Target, NIF system FeS cluster assembly NifU C-terminal domain-containing protein: MQKEQIETVLGKIRPALVRDGGNVELVGVKDGTVSVKLTGACAGCPMSTLTLKMGIEQILKKEIPEVKEVVAV

Starting minibinder: SPHYYGYFAFVLLRGGRWRLRLIPIPVESEEERRERLRMLAEYLKRVIRRVPGISEEEIEEMLEVVREDLSEEEFREFMRLFRAQ

Folding the sequences together gives this model.
Amino acid sequence: MQKEQIETVLGKIRPALVRDGGNVELVGVKDGTVSVKLTGACAGCPMSTLTLKMGIEQILKKEIPEVKEVVAV
Amino acid sequence: SPHYYGYFAFVLLRGGRWRLRLIPIPVESEEERRERLRMLAEYLKRVIRRVPGISEEEIEEMLEVVREDLSEEEFREFMRLFRAQ
Repeated sequence: MQKEQIETVLGKIRPALVRDGGNVELVGVKDGTVSVKLTGACAGCPMSTLTLKMGIEQILKKEIPEVKEVVAV
Repeated sequence: SPHYYGYFAFVLLRGGRWRLRLIPIPVESEEERRERLRMLAEYLKRVIRRVPGISEEEIEEMLEVVREDLSEEEFREFMRLFRAQ
């Protein structure tokens, strides 16, 4: 299951998000789509989509070729 | 073995104020380190385009955050990429 690989990658950035009052939680993986939930300070941030698409998604695609996109739920 | 670092960045914008954070992430090669600097430059360009009414002073403040977190060599490389079309 790809979830453990995805959690490992998210773990590289989570401490900094937590330091600033935010977090990211893995919700699920289906058909190459990774669903995450942005919480705390990240939940209401209008830049969260950019962080997802240029940060988190790019790191995940690099590390886990089967990942096609990352979405927030 | 040699330690290379890339930088993952995120911007929080709340109540009309932004904070930029850079997170050093170990990478396995010089090629990946350079890739991450290019991605950082592109990310900041996209942030600047998306923050409504961002001033030149605010842009300079963002770049100062980057400068403080990078080595002088990394920042020169980043600025080259940031200014490139």

The structures and effects on binding described here are a prediction model's estimates, presumably sensible ones, and none was measured.

F8S+F10L+M39T was predicted to weaken binding relative to the starting design, which remained the template. In the template's first strand, F8 lay against target I13, G55, I56 and I59, and F10 against target A16, L17 and T51, while M39 in the first helix met target Q58. The variant could not be placed reliably on the target. Replacing two aromatic rings with smaller side chains, one of them polar, probably left a largely hydrophobic surface poorly covered.

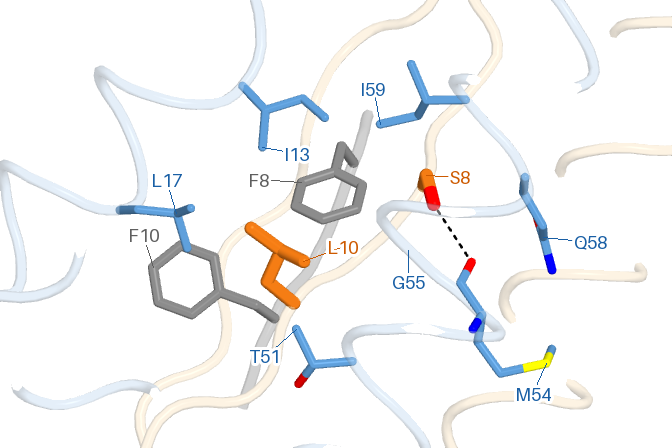
F10L and F8S are shown near target I13, L17, T51 and I59, with old side chains gray, new ones orange and target residues blue. Here and below, any dashes link polar atoms that lie close in one sampled model; a bond that most other predictions lack is treated as absent in the text.

F8L+R36V was a poorer predicted binder than the template and was dropped. Leucine kept binder position 8 hydrophobic but gave up the ring facing target I13 and I59, and valine replaced a helix arginine that only grazed target Q58, I59 and K62. With no dependable model of the complex, the loss could not be assigned to either mutation.

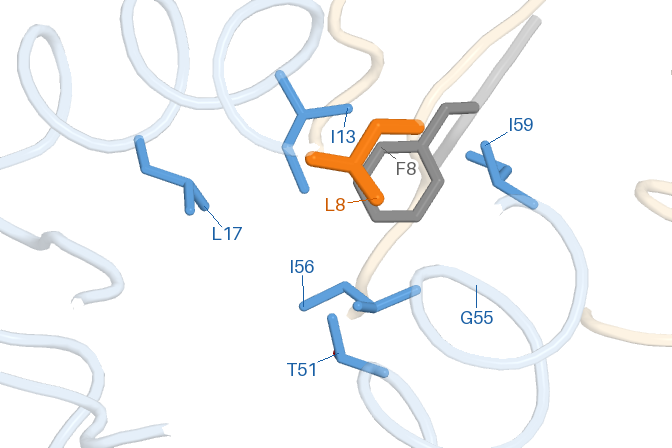
F8L, overlaid on the template's pose, is shown with target I13, G55, I56 and I59.

L12I+E61D was predicted to be neutral, and the template was kept. Binder L12 had touched target D20, C42 and C45, whereas isoleucine reached only D20. Among other rearrangements, binder R14 gained a salt bridge to target D20, and binder W18 replaced L13 against target M47, so gains may have offset losses. Position 61, in the binder's second helix, made no lasting target contact with either side chain.

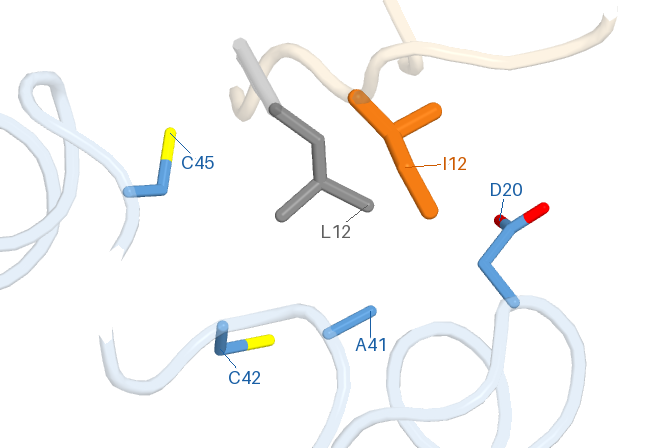
L12I is shown beside target D20, A41, C42 and C45.

Computed binding went down with L12V+R36F, which was not retained. Valine shortened the binder side chain that had reached target D20, C42 and C45, and phenylalanine replaced the arginine at the edge of target I59 and K62. No trustworthy bound arrangement emerged, so contacts could not show which change was responsible.

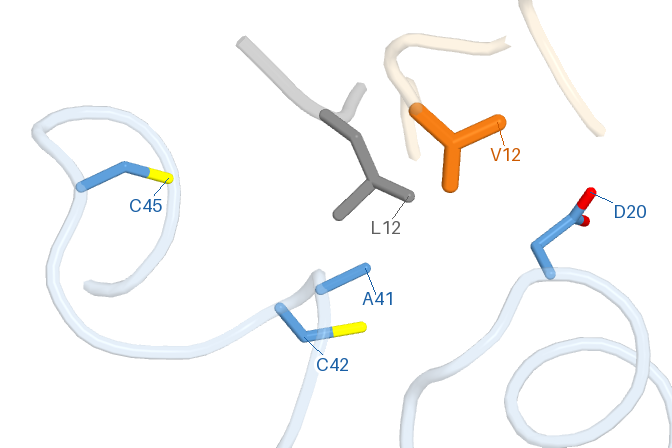
L12V is shown with target D20, A41, C42 and C45.

L12I+R36H+M39Q was predicted to be deleterious and was set aside. Its position on the target was uncertain. Because L12I had been tolerated alongside E61D, the two helix mutations were the likelier cause. Glutamine, for example, may have lain less well against target Q58 than the nonpolar methionine had.

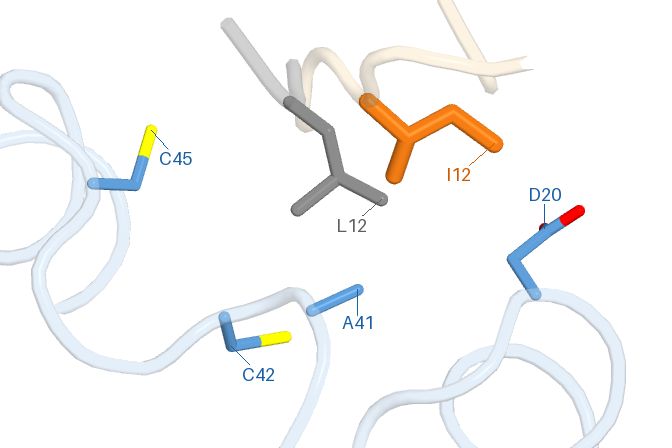
L12I is shown near target D20, A41, C42 and C45.

F10Y+V51I was predicted to strengthen binding and became the template. Binder Y10 kept a ring against target L17 and added hydrogen bonds to target D20 and the backbone of A16. Tyrosine plausibly suited this spot because its hydroxyl could satisfy polar groups bordering a hydrophobic patch. In a binder loop, I51 touched target M47 as valine had, while elsewhere binder L12 lost target C42 and C45. The new hydrogen bonds offered the clearest explanation, although neither mutation was tested alone.

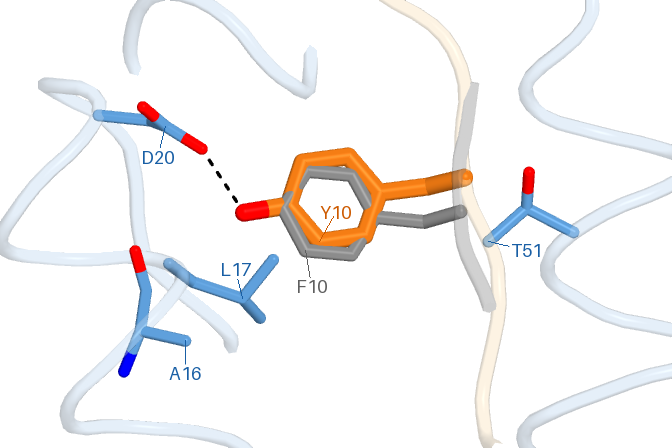
F10Y is shown among target A16, L17, D20 and T51.

M39Y+Y43A+I54M was predicted to diminish binding greatly against the new template and was discarded. Binder Y43 had rested on target L50 and M54 and hydrogen-bonded to T51, interactions that a methyl group could hardly reproduce. M39Y added bulk near target Q58, while binder I54 had no persistent target contact. Loss of the Y43 side chain was a plausible cause, but the variant gave no reliable complex to support this.

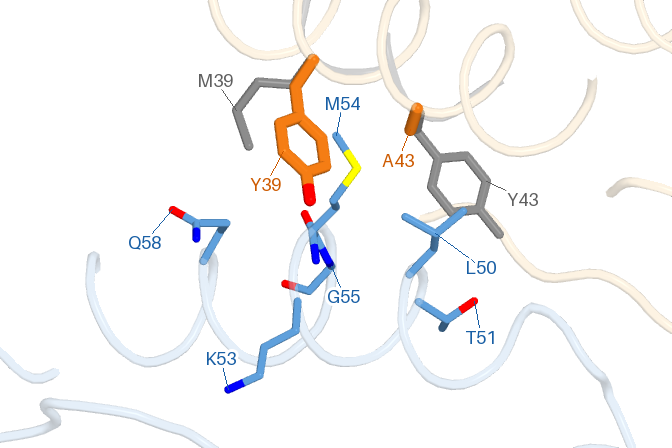
M39Y and Y43A, overlaid on the template's pose, are shown with target L50, T51, M54 and Q58.

With F8I+I51V, computed binding went down, and the template stood. Binder I8 retained target I13, G55 and I59 but lost the ring's contacts with T51 and I56. The restored valine at binder position 51 still met target M47. Both mutations trimmed hydrophobic side chains, which may have loosened the fit in this setting, though their effects were not separated.

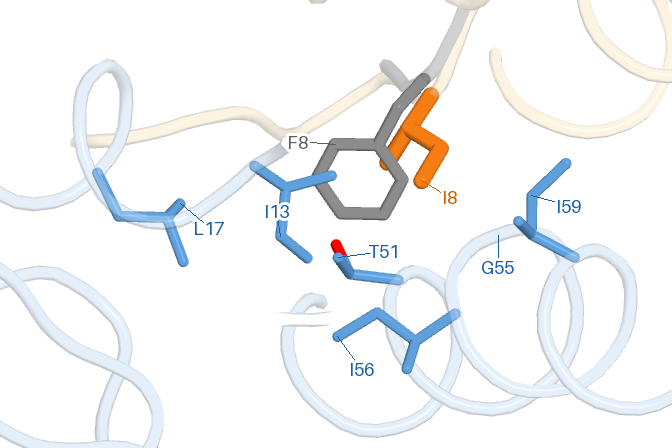
F8I is shown among target I13, T51, G55, I56 and I59.

F8I+R36F+L37I was a far better predicted binder, and all three mutations entered the template. Where binder R36 had only brushed target I59 and K62, F36 settled against both, probably because a flat nonpolar ring suited the isoleucine and the hydrocarbon stem of the lysine. The binder shifted on the target: I8 now met target K12, I13 and I59, and Y10 gained nonpolar contacts with target I13, A16 and L52. Binder position 37 had no stable target contact before or after. F8I and R36F had each appeared in poorer variants, so the gain seemed to depend on their context, possibly including L37I and the shifted pose.

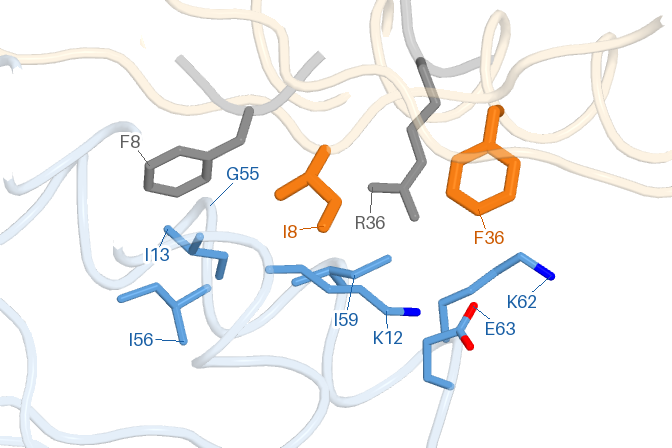
F8I and R36F are shown with target K12, I13, I59 and K62.

Y10F+R46E was predicted to be strongly deleterious relative to this template and was rejected. Lacking the hydroxyl, binder F10 lost the hydrogen bonds to target A16 and D20 and lay against D20, C42 and T51 in a shifted pose. Binder position 46, now opposite in charge, moved from target M54 to L50. The hydroxyl may have held the strand in place, but R46E could also have contributed.

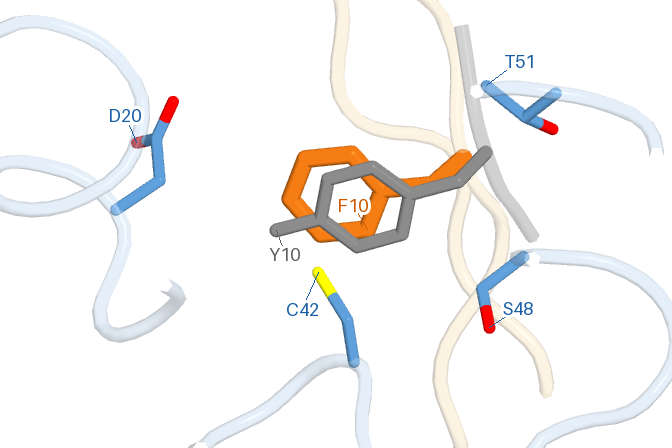
Y10F is shown with target D20, C42, S48 and T51, with the template overlaid on the variant's pose.

Computed binding fell steeply with F36R+R46E, leaving the template unchanged. Binder R36 kept target K62 and formed a salt bridge with E63, but lost I59, while binder E46 still touched target M54. The new ion pair apparently did not make up for the lost hydrophobic contact. However, this variant shared R46E with the preceding one, so the charge reversal might have accounted for much of both losses.

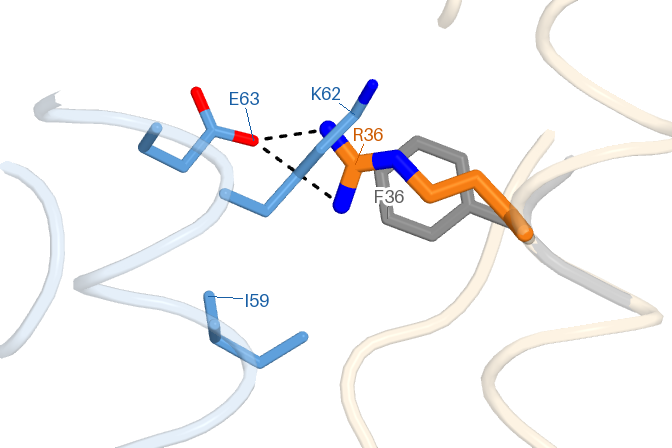
F36R is shown beside target I59, K62 and E63.

Y10M+V11L was a much poorer predicted binder and was not carried forward. Binder M10 still reached target A16, L17 and L52, but lost I13 and the tyrosine's hydrogen bonds. Binder L11 preserved valine's contact and backbone hydrogen bond with target T51, whereas binder R14 lost its hydrogen bond to the backbone of target D20. These changes pointed mainly to position 10, where hydrophobicity alone appeared insufficient.

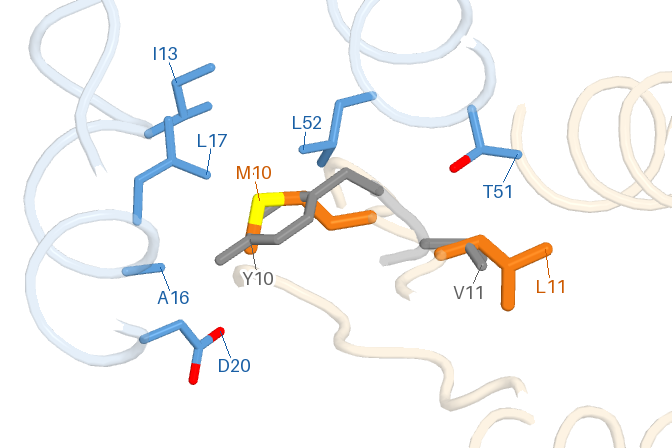
Y10M and V11L are shown among target A16, L17, D20, T51 and L52.

V11H+R21Y+V47Y was predicted to weaken binding severely, and the template was retained. The binder adopted a different pose, in which H11 had no sustained target contact and the backbone hydrogen bond to target T51 was gone. In the second strand, Y21 touched target D20 but could not replace arginine's salt bridge. Binder Y47 met target T49 instead of T51 and M54. Larger side chains may have fitted poorly where two compact valines had bordered target T51.

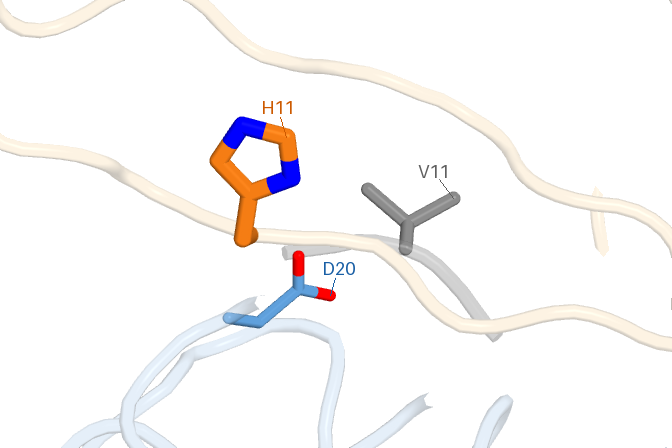
V11H is shown with target D20, with the template overlaid on the variant's pose.

L12V+R21L was predicted to be highly deleterious and was dropped. Both mutations altered partners of target D20: binder L12 had lain against it and target L52, and binder R21 had paired with its charge. No credible bound structure was obtained. Shorter reach at position 12 and loss of the salt bridge were both possible causes, consistent with the earlier variants carrying L12V or R21Y.

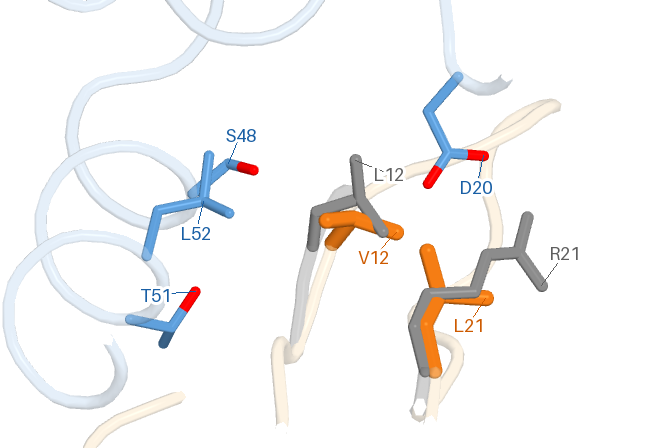
L12V and R21L, overlaid on the template's pose, are shown with target D20, S48, T51 and L52.

For I25Q+Y43K, computed binding went down sharply, and neither mutation was kept. Binder Y43 had covered target M54 and G55 and hydrogen-bonded to the backbone of T51, whereas binder I25 only skimmed target K12. The variant's placement was unresolved, but Y43K seemed the more damaging change, since a flexible, charged lysine is a poor substitute for a ring lying over methionine and glycine.

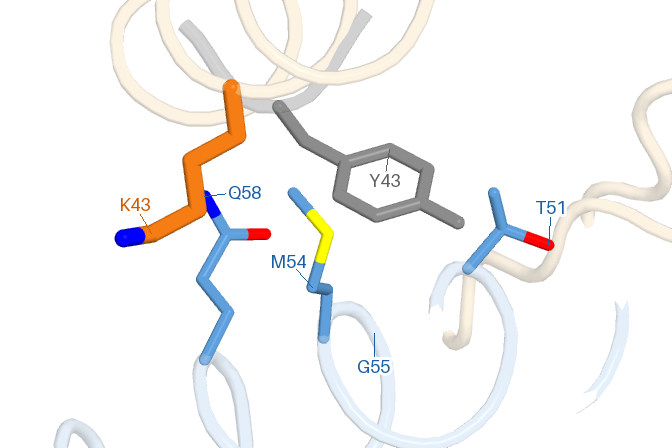
Y43K, overlaid on the template's pose, is shown with target T51, M54, G55 and Q58.

L12Y+I51Y was predicted to diminish binding greatly and was not adopted. Binder Y12 gained a hydrogen bond to target D20 but lost L52. Binder Y51 kept target T51, added M47 and L50, and hydrogen-bonded to the M47 backbone. Meanwhile, binder V47 and R50 both lost target M54. The contacts did not readily explain so large a loss, although the bulky rings may have eased the helix away from the target.

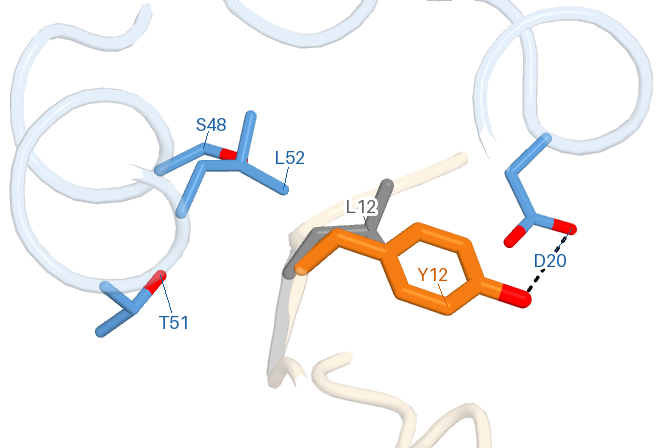
L12Y is shown beside target D20, S48, T51 and L52.

Y10W+M39S was a far poorer predicted binder than the template and was discarded. The binder sat differently, with W10 against target L17, L38, C42 and T51 and without the hydrogen bonds to A16 and D20. Binder M39 had contacted target Q58 and K62, with a backbone hydrogen bond to Q58, whereas S39 met only target M54. Tryptophan probably could not reproduce tyrosine's geometry, and serine may have loosened the helix contact.

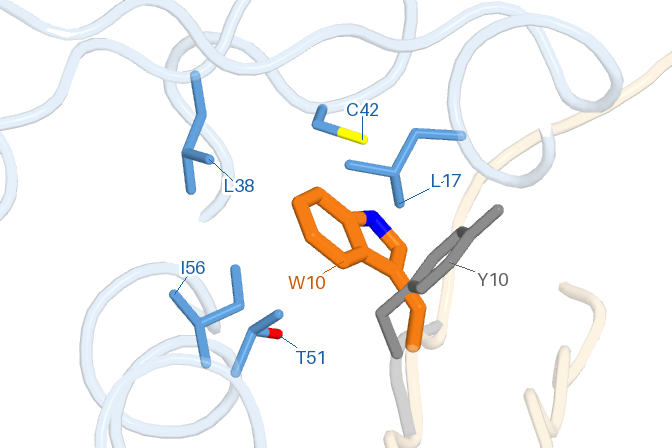
Y10W is shown with target L17, L38, C42 and T51, with the template overlaid on the variant's pose.

The best predicted binder overall carried F8I+F10Y+R36F+L37I+V51I, ranked far above the starting design and had a confidently modelled interface: SPHYYGYIAYVLLRGGRWRLRLIPIPVESEEERREFIRMLAEYLKRVIRRIPGISEEEIEEMLEVVREDLSEEEFREFMRLFRAQ

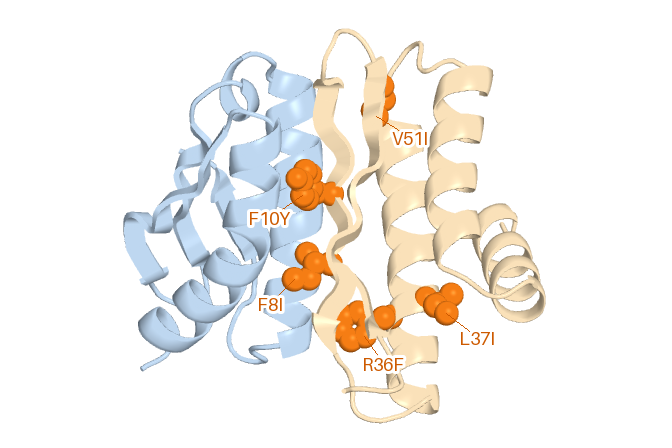
The whole complex is shown with the target pale blue, the binder pale orange and the side chains changed by F8I+F10Y+R36F+L37I+V51I as orange spheres.

Taken together, the predictions favored a binder that covered the target's hydrophobic helical surface and supplied polar partners for target D20. On the first strand, they preferred tyrosine at position 10, with its ring against target I13, A16, L17 and L52 and hydrogen bonds to D20 and the A16 backbone. Aliphatic binder residues surrounded it: I8 against target K12, I13 and I59, V11 and the loop residue I51 against target T51, L12 against target D20 and L52, and I23 against target I13 and A16. Isoleucine at position 8 was favored only together with F36 and I37. Binder R14 and R21 provided salt bridges to target D20.

On the first helix, the favored design had an aromatic F36 against target I59 and K62, a long nonpolar M39 against target Q58 and K62, and Y43 over target M54 and G55. Because mutations always came in groups, the changes to avoid were inferred rather than isolated. The predictions disfavored variants that replaced binder Y10 or Y43, removed the positive charge at 21, reversed the charge at 46, returned arginine to 36, shortened L12 to valine, put polar residues at 39, or introduced rings at 11, 12, 47 or 51, even when new hydrogen bonds or a salt bridge formed.